The target is large ribosomal subunit protein uL23 from Fusobacterium nucleatum subsp. nucleatum.

Target sequence: MNVYDIIKKPVVTEKTELLRKEYNKYTFEVHPKANKIEIKKAVEAIFNVKVEDVATINKKPITKRHGMRLYKTQAKKKAIVKLAKENTITYSKEV

Starting nanobody, numbered sequentially along the chain: EVQLVESGGGLVQAGDSLRLSCTASGRTSNYPLMAWFRQAPGKEREFVSVIHINIGRADYADSVRGRFSISADSAKNTVYLQMNSLKPEDTAVYYCAVGPYLFDLSDLRVEGFDHWGQGTQVTVSS

A model of the two together, with the target as the first chain:
Amino acid sequence: MNVYDIIKKPVVTEKTELLRKEYNKYTFEVHPKANKIEIKKAVEAIFNVKVEDVATINKKPITKRHGMRLYKTQAKKKAIVKLAKENTITYSKEV
Amino acid sequence: EVQLVESGGGLVQAGDSLRLSCTASGRTSNYPLMAWFRQAPGKEREFVSVIHINIGRADYADSVRGRFSISADSAKNTVYLQMNSLKPEDTAVYYCAVGPYLFDLSDLRVEGFDHWGQGTQVTVSS
Repeated sequence: MNVYDIIKKPVVTEKTELLRKEYNKYTFEVHPKANKIEIKKAVEAIFNVKVEDVATINKKPITKRHGMRLYKTQAKKKAIVKLAKENTITYSKEV
Repeated sequence: EVQLVESGGGLVQAGDSLRLSCTASGRTSNYPLMAWFRQAPGKEREFVSVIHINIGRADYADSVRGRFSISADSAKNTVYLQMNSLKPEDTAVYYCAVGPYLFDLSDLRVEGFDHWGQGTQVTVSS
């Protein structure tokens, strides 16, 4: 599994922005099969930073409705990544 | 402050090859993407190629895929664009750029890059 498949996208919410600002913790959606060691290495290689800690959160598929159709959401995994002192991650300016 | 210096442009004939280089200096640690864009007269600046300097993953605009090759020498903070089988439509000013990581490299736009070089002219005659 290559590093680009491990780290999918940033998760940006009021809660995750608070974690970033107060604790230097960044939240990403990651590949469901990625372990903490793979996530750490991917973040360090992609963003040129030093990672102190990784926590993961698994989300199971759920059944949802769209009009008359039922479908299942995909399994999702989030990672909360704490960076070493004075290390930060800058994303694209697109918002 | 990041500084980018392009070189290697010139006048060549269709079918020829040319190699561009771009050297970055200054505080580049937050800019793992180095890219080439080009702008023909009267047209918008368009994406050509990108490389992730640490990992080496590259991508190309469809118009140059198979003809152009991007590479990096991280020890020299330099990227190269090898341009083969040049066509008159490749005529443009070629710009080097650096930017932060993009989660979807297929959606590469001018706005995603923070620092730009002065450009080097490439002219391909028929």

All structures and effects on binding here come from computer prediction, and none is measured.

Round 1 swaps in H52L and I55V, both in CDR2, and the model estimates that they diminish binding. In the starting design, His52 packs against the target's Ile46 and hydrogen bonds to its backbone, while Ile55 rests on target residues Val3, Tyr4, Ala45 and Ile46. Leucine cannot make that side-chain bond and valine has less reach, so either could be responsible. The variant has no reliable pose to check.

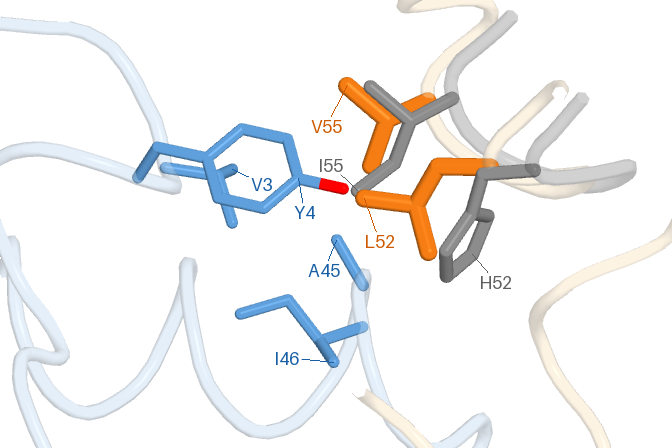
H52L and I55V near target Val3, Tyr4, Ala45 and Ile46, with old side chains in gray, new ones in orange and target residues in blue. Only one of the repeated predictions is pictured each time, with dashes for its possible hydrogen bonds; the text counts only contacts that most of the models share.

Round 2 checks H52F with R57I in silico, and it looks like a big downgrade. Phenylalanine keeps a ring at 52 but has no nitrogen to bond with the target backbone, and isoleucine replaces the long arginine that lies against target Tyr4. The model cannot place this variant with confidence, so the missing bond is only a suspect.

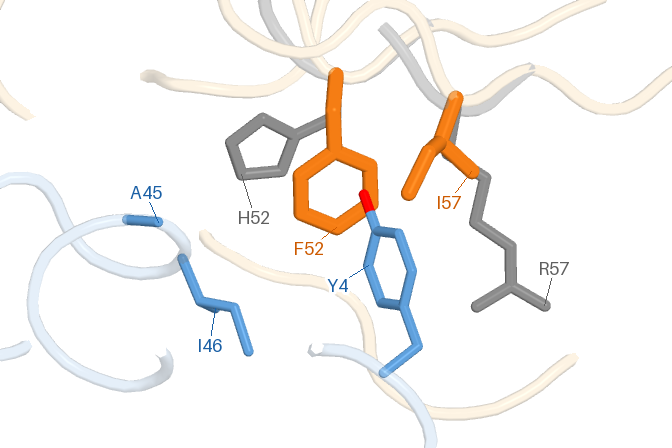
H52F and R57I laid onto the earlier design's pose, near target Tyr4, Ala45 and Ile46.

In round 3, Y101L and D114Q in CDR3 give a poorer predicted binder than the current lead, which is still the starting design. Tyr101 covers the target's Ile46 and Phe47, whereas Asp114 has no lasting contact. No dependable pose emerges, but my guess is that leucine, although hydrophobic, is a poor substitute for a flat ring.

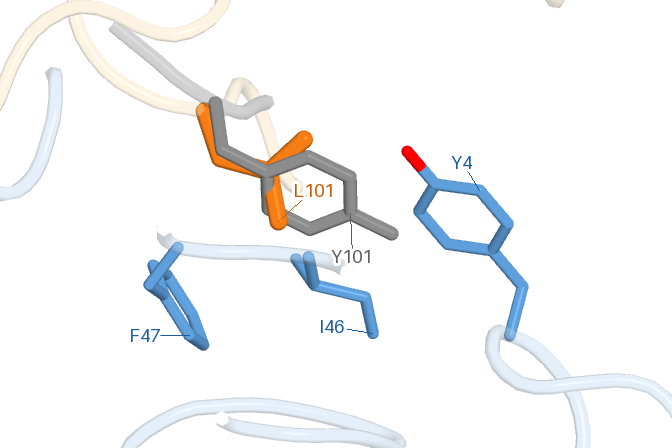
Y101L beside target Tyr4, Ile46 and Phe47.

Round 4 brings N54P and Y101K, which the model estimates to cut binding sharply. The binder's Asn54 only grazes target Ala45 and Asn48, but proline could constrain CDR2. Lysine at 101 brings a charge to where the ring meets hydrophobic side chains. Both are plausible costs, and the placement is too uncertain to choose between them.

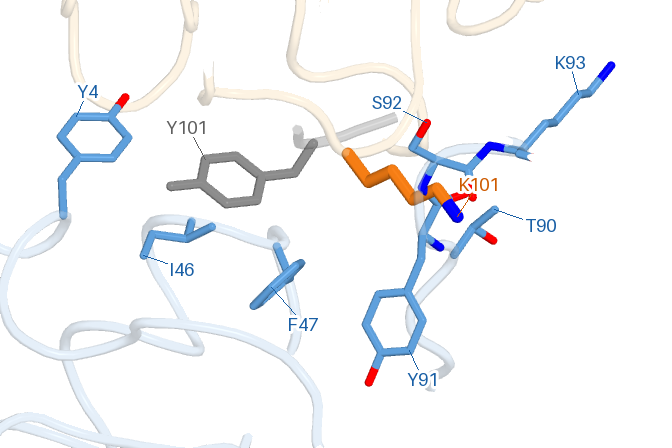
Y101K laid onto the earlier design's pose, with target Tyr4, Ile46, Phe47 and Thr90 through Lys93.

Round 5 pairs H52F with F103Y, and computationally it looks like a downgrade. The binder's Phe103 nestles among target Lys8, Lys9, Pro10, Phe28, Phe47 and Tyr91, where an added hydroxyl might be hard to accommodate. However, the His52 bond is also removed and the new pose is unresolved, so tyrosine cannot take the blame alone.

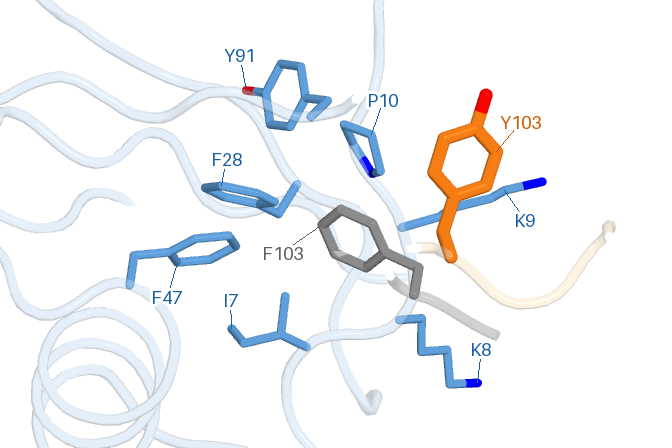
F103Y among target Ile7, Lys8, Lys9, Pro10, Phe28, Phe47 and Tyr91.

With P100L and Y101F, round 6 is predicted to bind less well than the current lead. Pro100 sits against target Thr90 and probably helps shape CDR3, so leucine changes both bulk and backbone freedom. The swap at 101 removes just a hydroxyl. There is no trustworthy pose to show which matters.

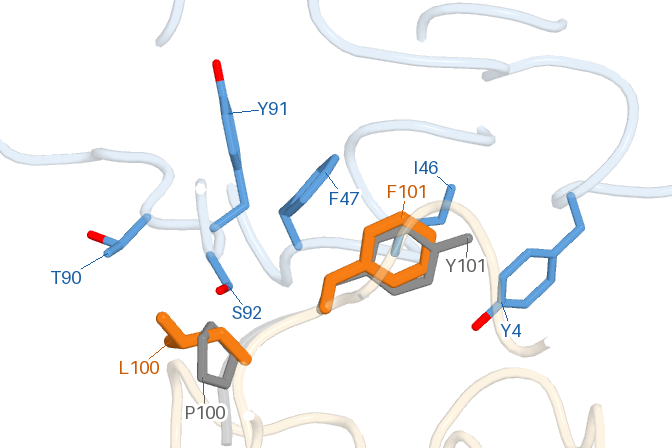
P100L and Y101F near target Tyr4, Ile46, Phe47 and Thr90 through Ser92.

For round 7, the model estimates that S29G in CDR1 and L102P in CDR3 reduce binding. The old contacts hardly explain this, since Ser29 only brushes target Asn48 and Leu102 only brushes target Ser92. The variant is not confidently docked. Glycine loosens a backbone and proline restricts it, so loop shape may be involved.

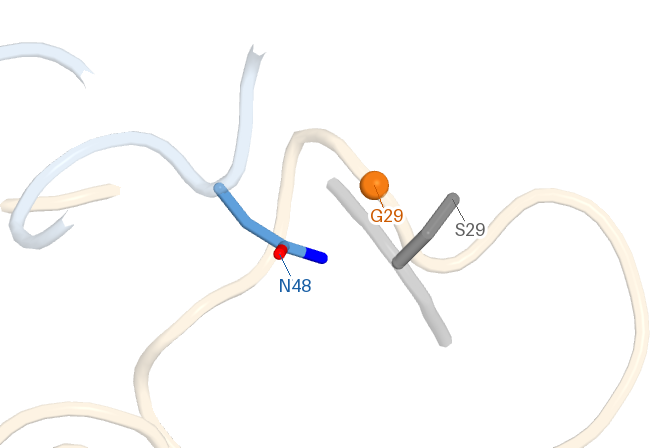
S29G next to target Asn48.

Round 8 runs P32E and D114G, and the prediction looks like a major downgrade. The binder's Pro32 makes glancing contact with target Ile46, and Asp114 has no regular partner. With no reliable pose to inspect, I can only suggest that glutamate puts a charge too close to the hydrophobic patch, or that trading away proline and adding glycine unsettles the loops.

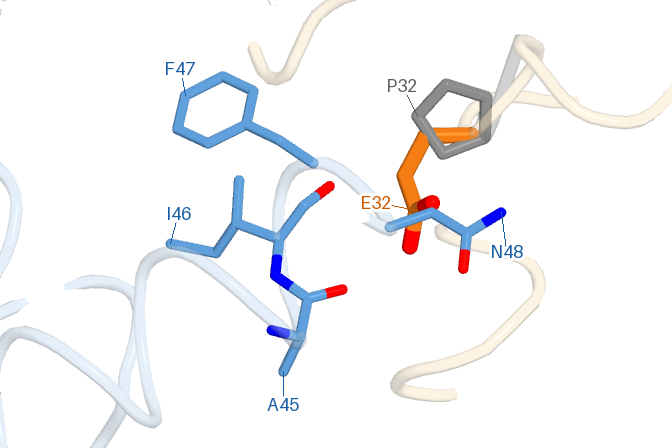
P32E laid onto the earlier design's pose, near target Ala45 through Asn48.

Round 9 combines Y101F with G112H, making a better predicted binder than the current lead, and both swaps carry forward. Phe101 keeps target Ile46 and Phe47 and also reaches Tyr4. His112 packs against target Lys93, where glycine had no consistent contact.

The pose also shifts, bringing CDR1 into play. The binder's Arg27 forms a salt bridge with target Glu86, and its Thr28 and Asn30 use their backbones to hydrogen bond with target Asn48. In exchange, Arg57 leaves target Tyr4 and Phe103 leaves target Lys8 and Lys9. The gain may owe much to this repositioning. Since Y101F also appears in round 6, it evidently does not guarantee an improvement.

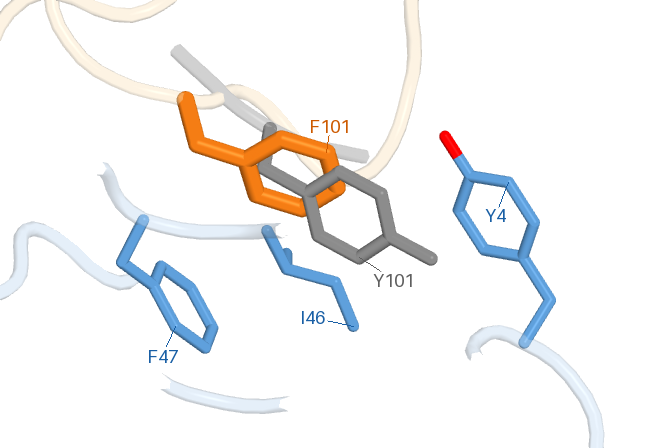
Y101F against target Tyr4, Ile46 and Phe47.

In round 10, the model estimates that N30D and H112S greatly weaken binding. Besides its backbone bond to target Asn48, Asn30 hydrogen bonds to the backbone of target Glu86 and Thr88. Aspartate lacks the amide donor and brings negative charge near Glu86, while serine offers less surface to target Lys93 than histidine. These remain inferences, as the variant has no convincing pose.

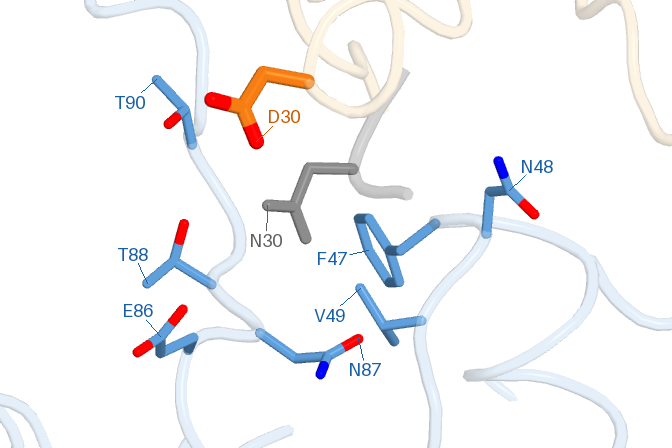
N30D near target Phe47 through Val49, Glu86 through Thr88, and Thr90.

Round 11 tests S29P and H112E in silico, and it looks like a steep downgrade. Position 29 makes only light contact before and after, and Glu112 trades packing on target Lys93 for a hydrogen bond to Ser92. The pose moves, and although a few contacts appear elsewhere, CDR1 loses its salt bridge to target Glu86 and its backbone bonds to Asn48. That loss probably outweighs the additions, whichever swap triggers it.

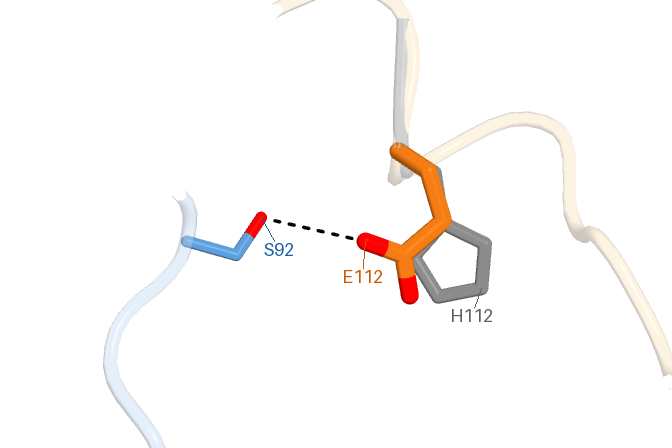
H112E beside target Ser92, with the old binder laid onto the new pose.

Round 12 makes N30G and H112G, and relative to the current lead the result is a stronger predicted binder, so both are kept. Gly30 gives up the bonds to target Glu86 and Thr88 but retains the backbone bond to Asn48. Position 112, back to its original glycine, now just skims target Lys93.

Elsewhere, the binder's Arg27 adds a bond to the backbone of target Glu86, Arg57 returns to target Tyr4, and Phe103 regains target Lys9. Smaller residues may let the loops settle better. Neither old side chain appears essential, which suggests that round 10 suffers more from what it adds than from what it removes.

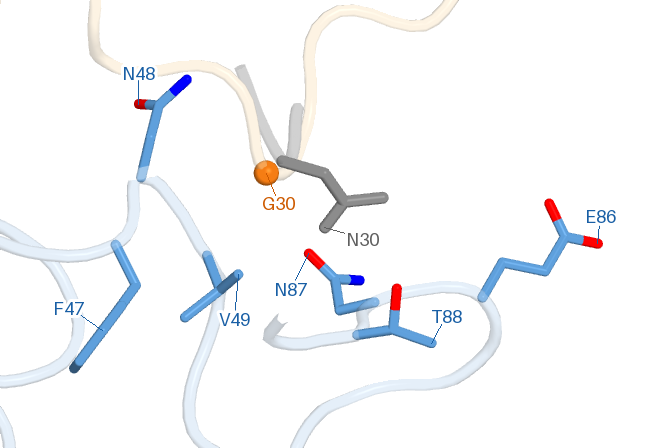
N30G near target Phe47 through Val49 and Glu86 through Thr88.

Round 13 introduces P32W and F103W, and the model estimates a large drop in binding. In the current lead, Pro32 fits against target Phe47 and Asn48, and Phe103 against target Lys9, Pro10, Phe28 and Phe47. Tryptophan could overfill either spot, though the model offers no firm pose to confirm a clash.

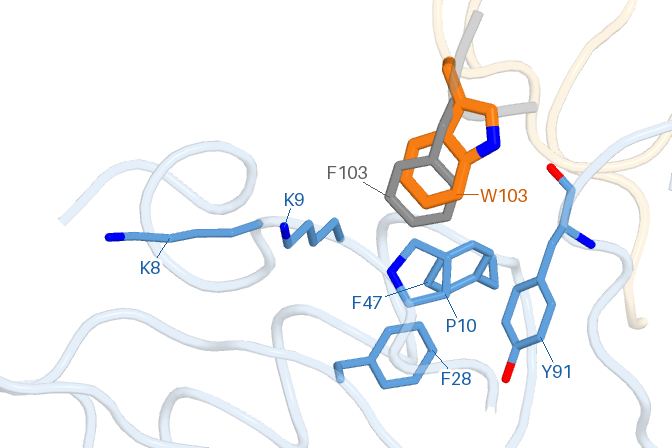
F103W laid onto the earlier design's pose, among target Lys8 through Pro10, Phe28, Phe47 and Tyr91.

Round 14 tries S29N with L102S, which looks like a heavy downgrade in the calculation. Asn29 gains a hydrogen bond to target Asn87, and Phe103 picks up target Ile7. But Leu102, which by now packs along target Thr90, Ser92 and Lys93, becomes a serine that scarcely reaches Ser92. The lost packing is the likelier cause, and an exposed hydrogen bond may offer little compensation because it competes with water.

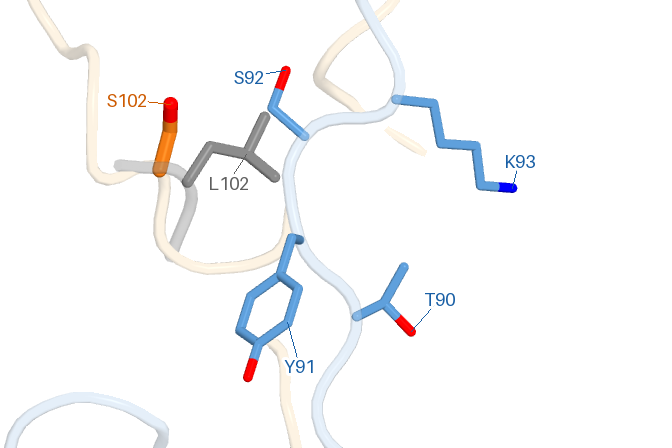
L102S alongside target Thr90 through Lys93.

With G30R and Y31R, round 15 gives a much poorer predicted binder than the current lead. Gly30 bonds backbone to backbone with target Asn48, and Tyr31 lightly touches target Phe47 and Asn48. Adjacent long, positive side chains could crowd this close approach or reshape CDR1, but the pose is too uncertain to tell.

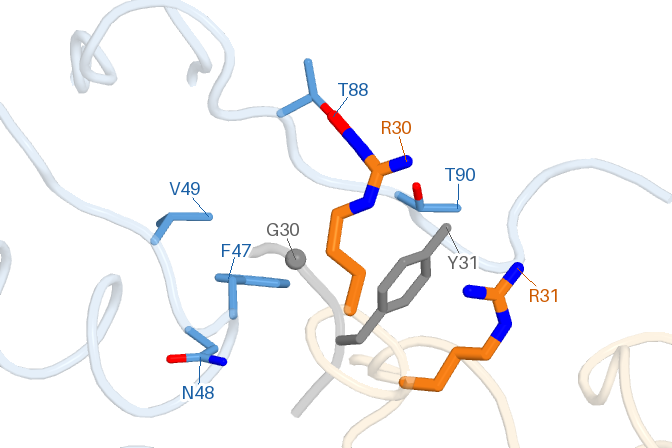
G30R and Y31R near target Phe47 through Val49, Thr88 and Thr90.

For round 16, the model estimates that I53N and G112Y lower binding substantially. Position 53 loses a faint contact with target Asn48, while Tyr112 gains packing on target Lys93. Those changes do not account for so large a drop. Ile53 may support CDR2 from within, and touching Lys93 is clearly not enough by itself.

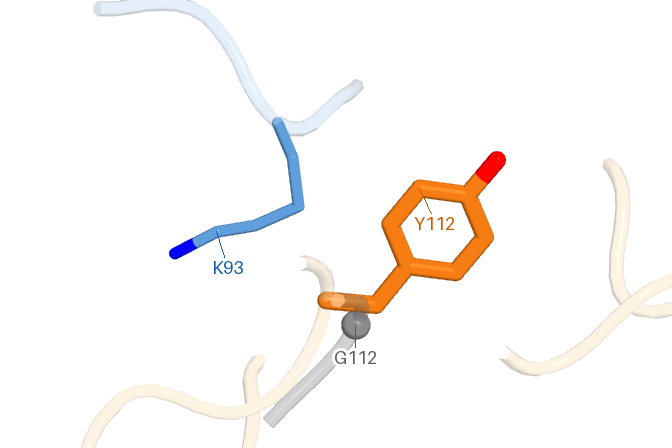
G112Y beside target Lys93.

Round 17 checks R57N and F101Y in silico, and it looks like an upgrade, so this becomes the current lead. Where Arg57 packs against target Tyr4, the shorter, neutral Asn57 hydrogen bonds to it. The restored Tyr101 covers target Tyr4, Ile46 and Phe47 just as phenylalanine does. The new bond is the visible difference and a reasonable explanation, although the swaps are not tested separately.

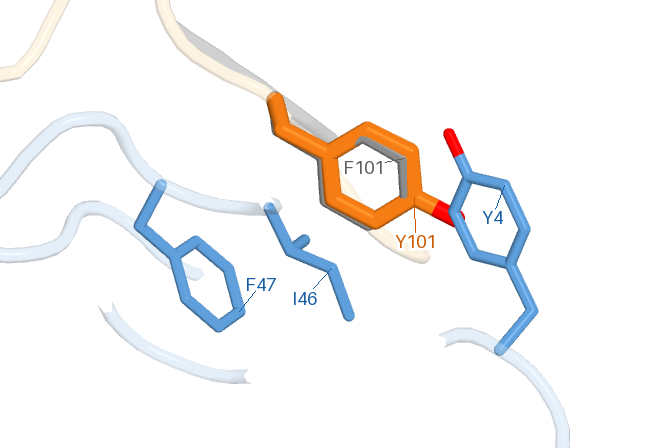
F101Y against target Tyr4, Ile46 and Phe47.

The round 17 design is the best overall, predicted to bind far better than the start, with moderate confidence in its modelled interface. Because positions 101 and 112 revert, its only net swaps are N30G and R57N.

Final sequence: EVQLVESGGGLVQAGDSLRLSCTASGRTSGYPLMAWFRQAPGKEREFVSVIHINIGNADYADSVRGRFSISADSAKNTVYLQMNSLKPEDTAVYYCAVGPYLFDLSDLRVEGFDHWGQGTQVTVSS

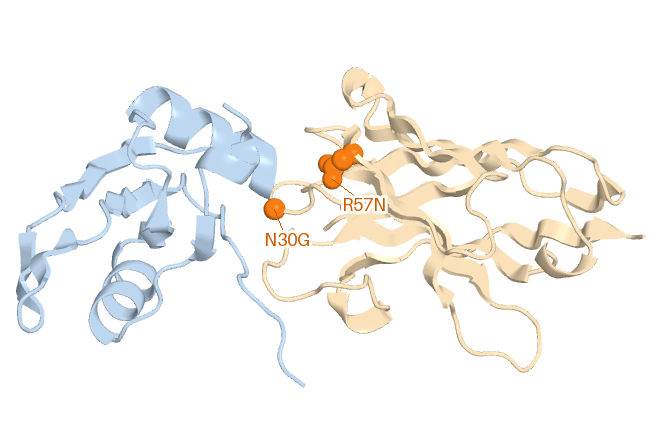
The whole final complex, with the target in pale blue, the binder in pale orange and side chains that differ from the start as orange spheres.

The predictions favor a binder that covers the target's hydrophobic surface around Tyr4, Ile46 and Phe47 with an aromatic ring at 101, either tyrosine or phenylalanine, flanked by Pro32 and Ile55. They favor Phe103 against target Pro10, Phe28, Phe47 and Tyr91, with Pro100 and Leu102 along the target's stretch from Thr90 to Lys93.

Around that packing, the preferred design places polar groups precisely. His52 bonds to the backbone of target Ile46, Asn54 to target Ala45 and Asn48, and Asn57 to target Tyr4. CDR1 offers its backbone to target Asn48 through Thr28 and a compact Gly30. The binder's Arg27 and Asp114 pair with target Glu86 and Lys93 respectively, while its Asp104 lies near the like-charged target Glu94, a possible weakness left untested.

Since every round changes a pair of residues, the warnings are provisional. The predictions disfavor variants with charges at 30, 32 or 101, larger rings at 32 or 103, purely hydrophobic replacements for His52, or serine or proline at 102. They also give little reward for an extra contact at the edge when it comes with the loss of CDR1's backbone bonds or CDR3's packing.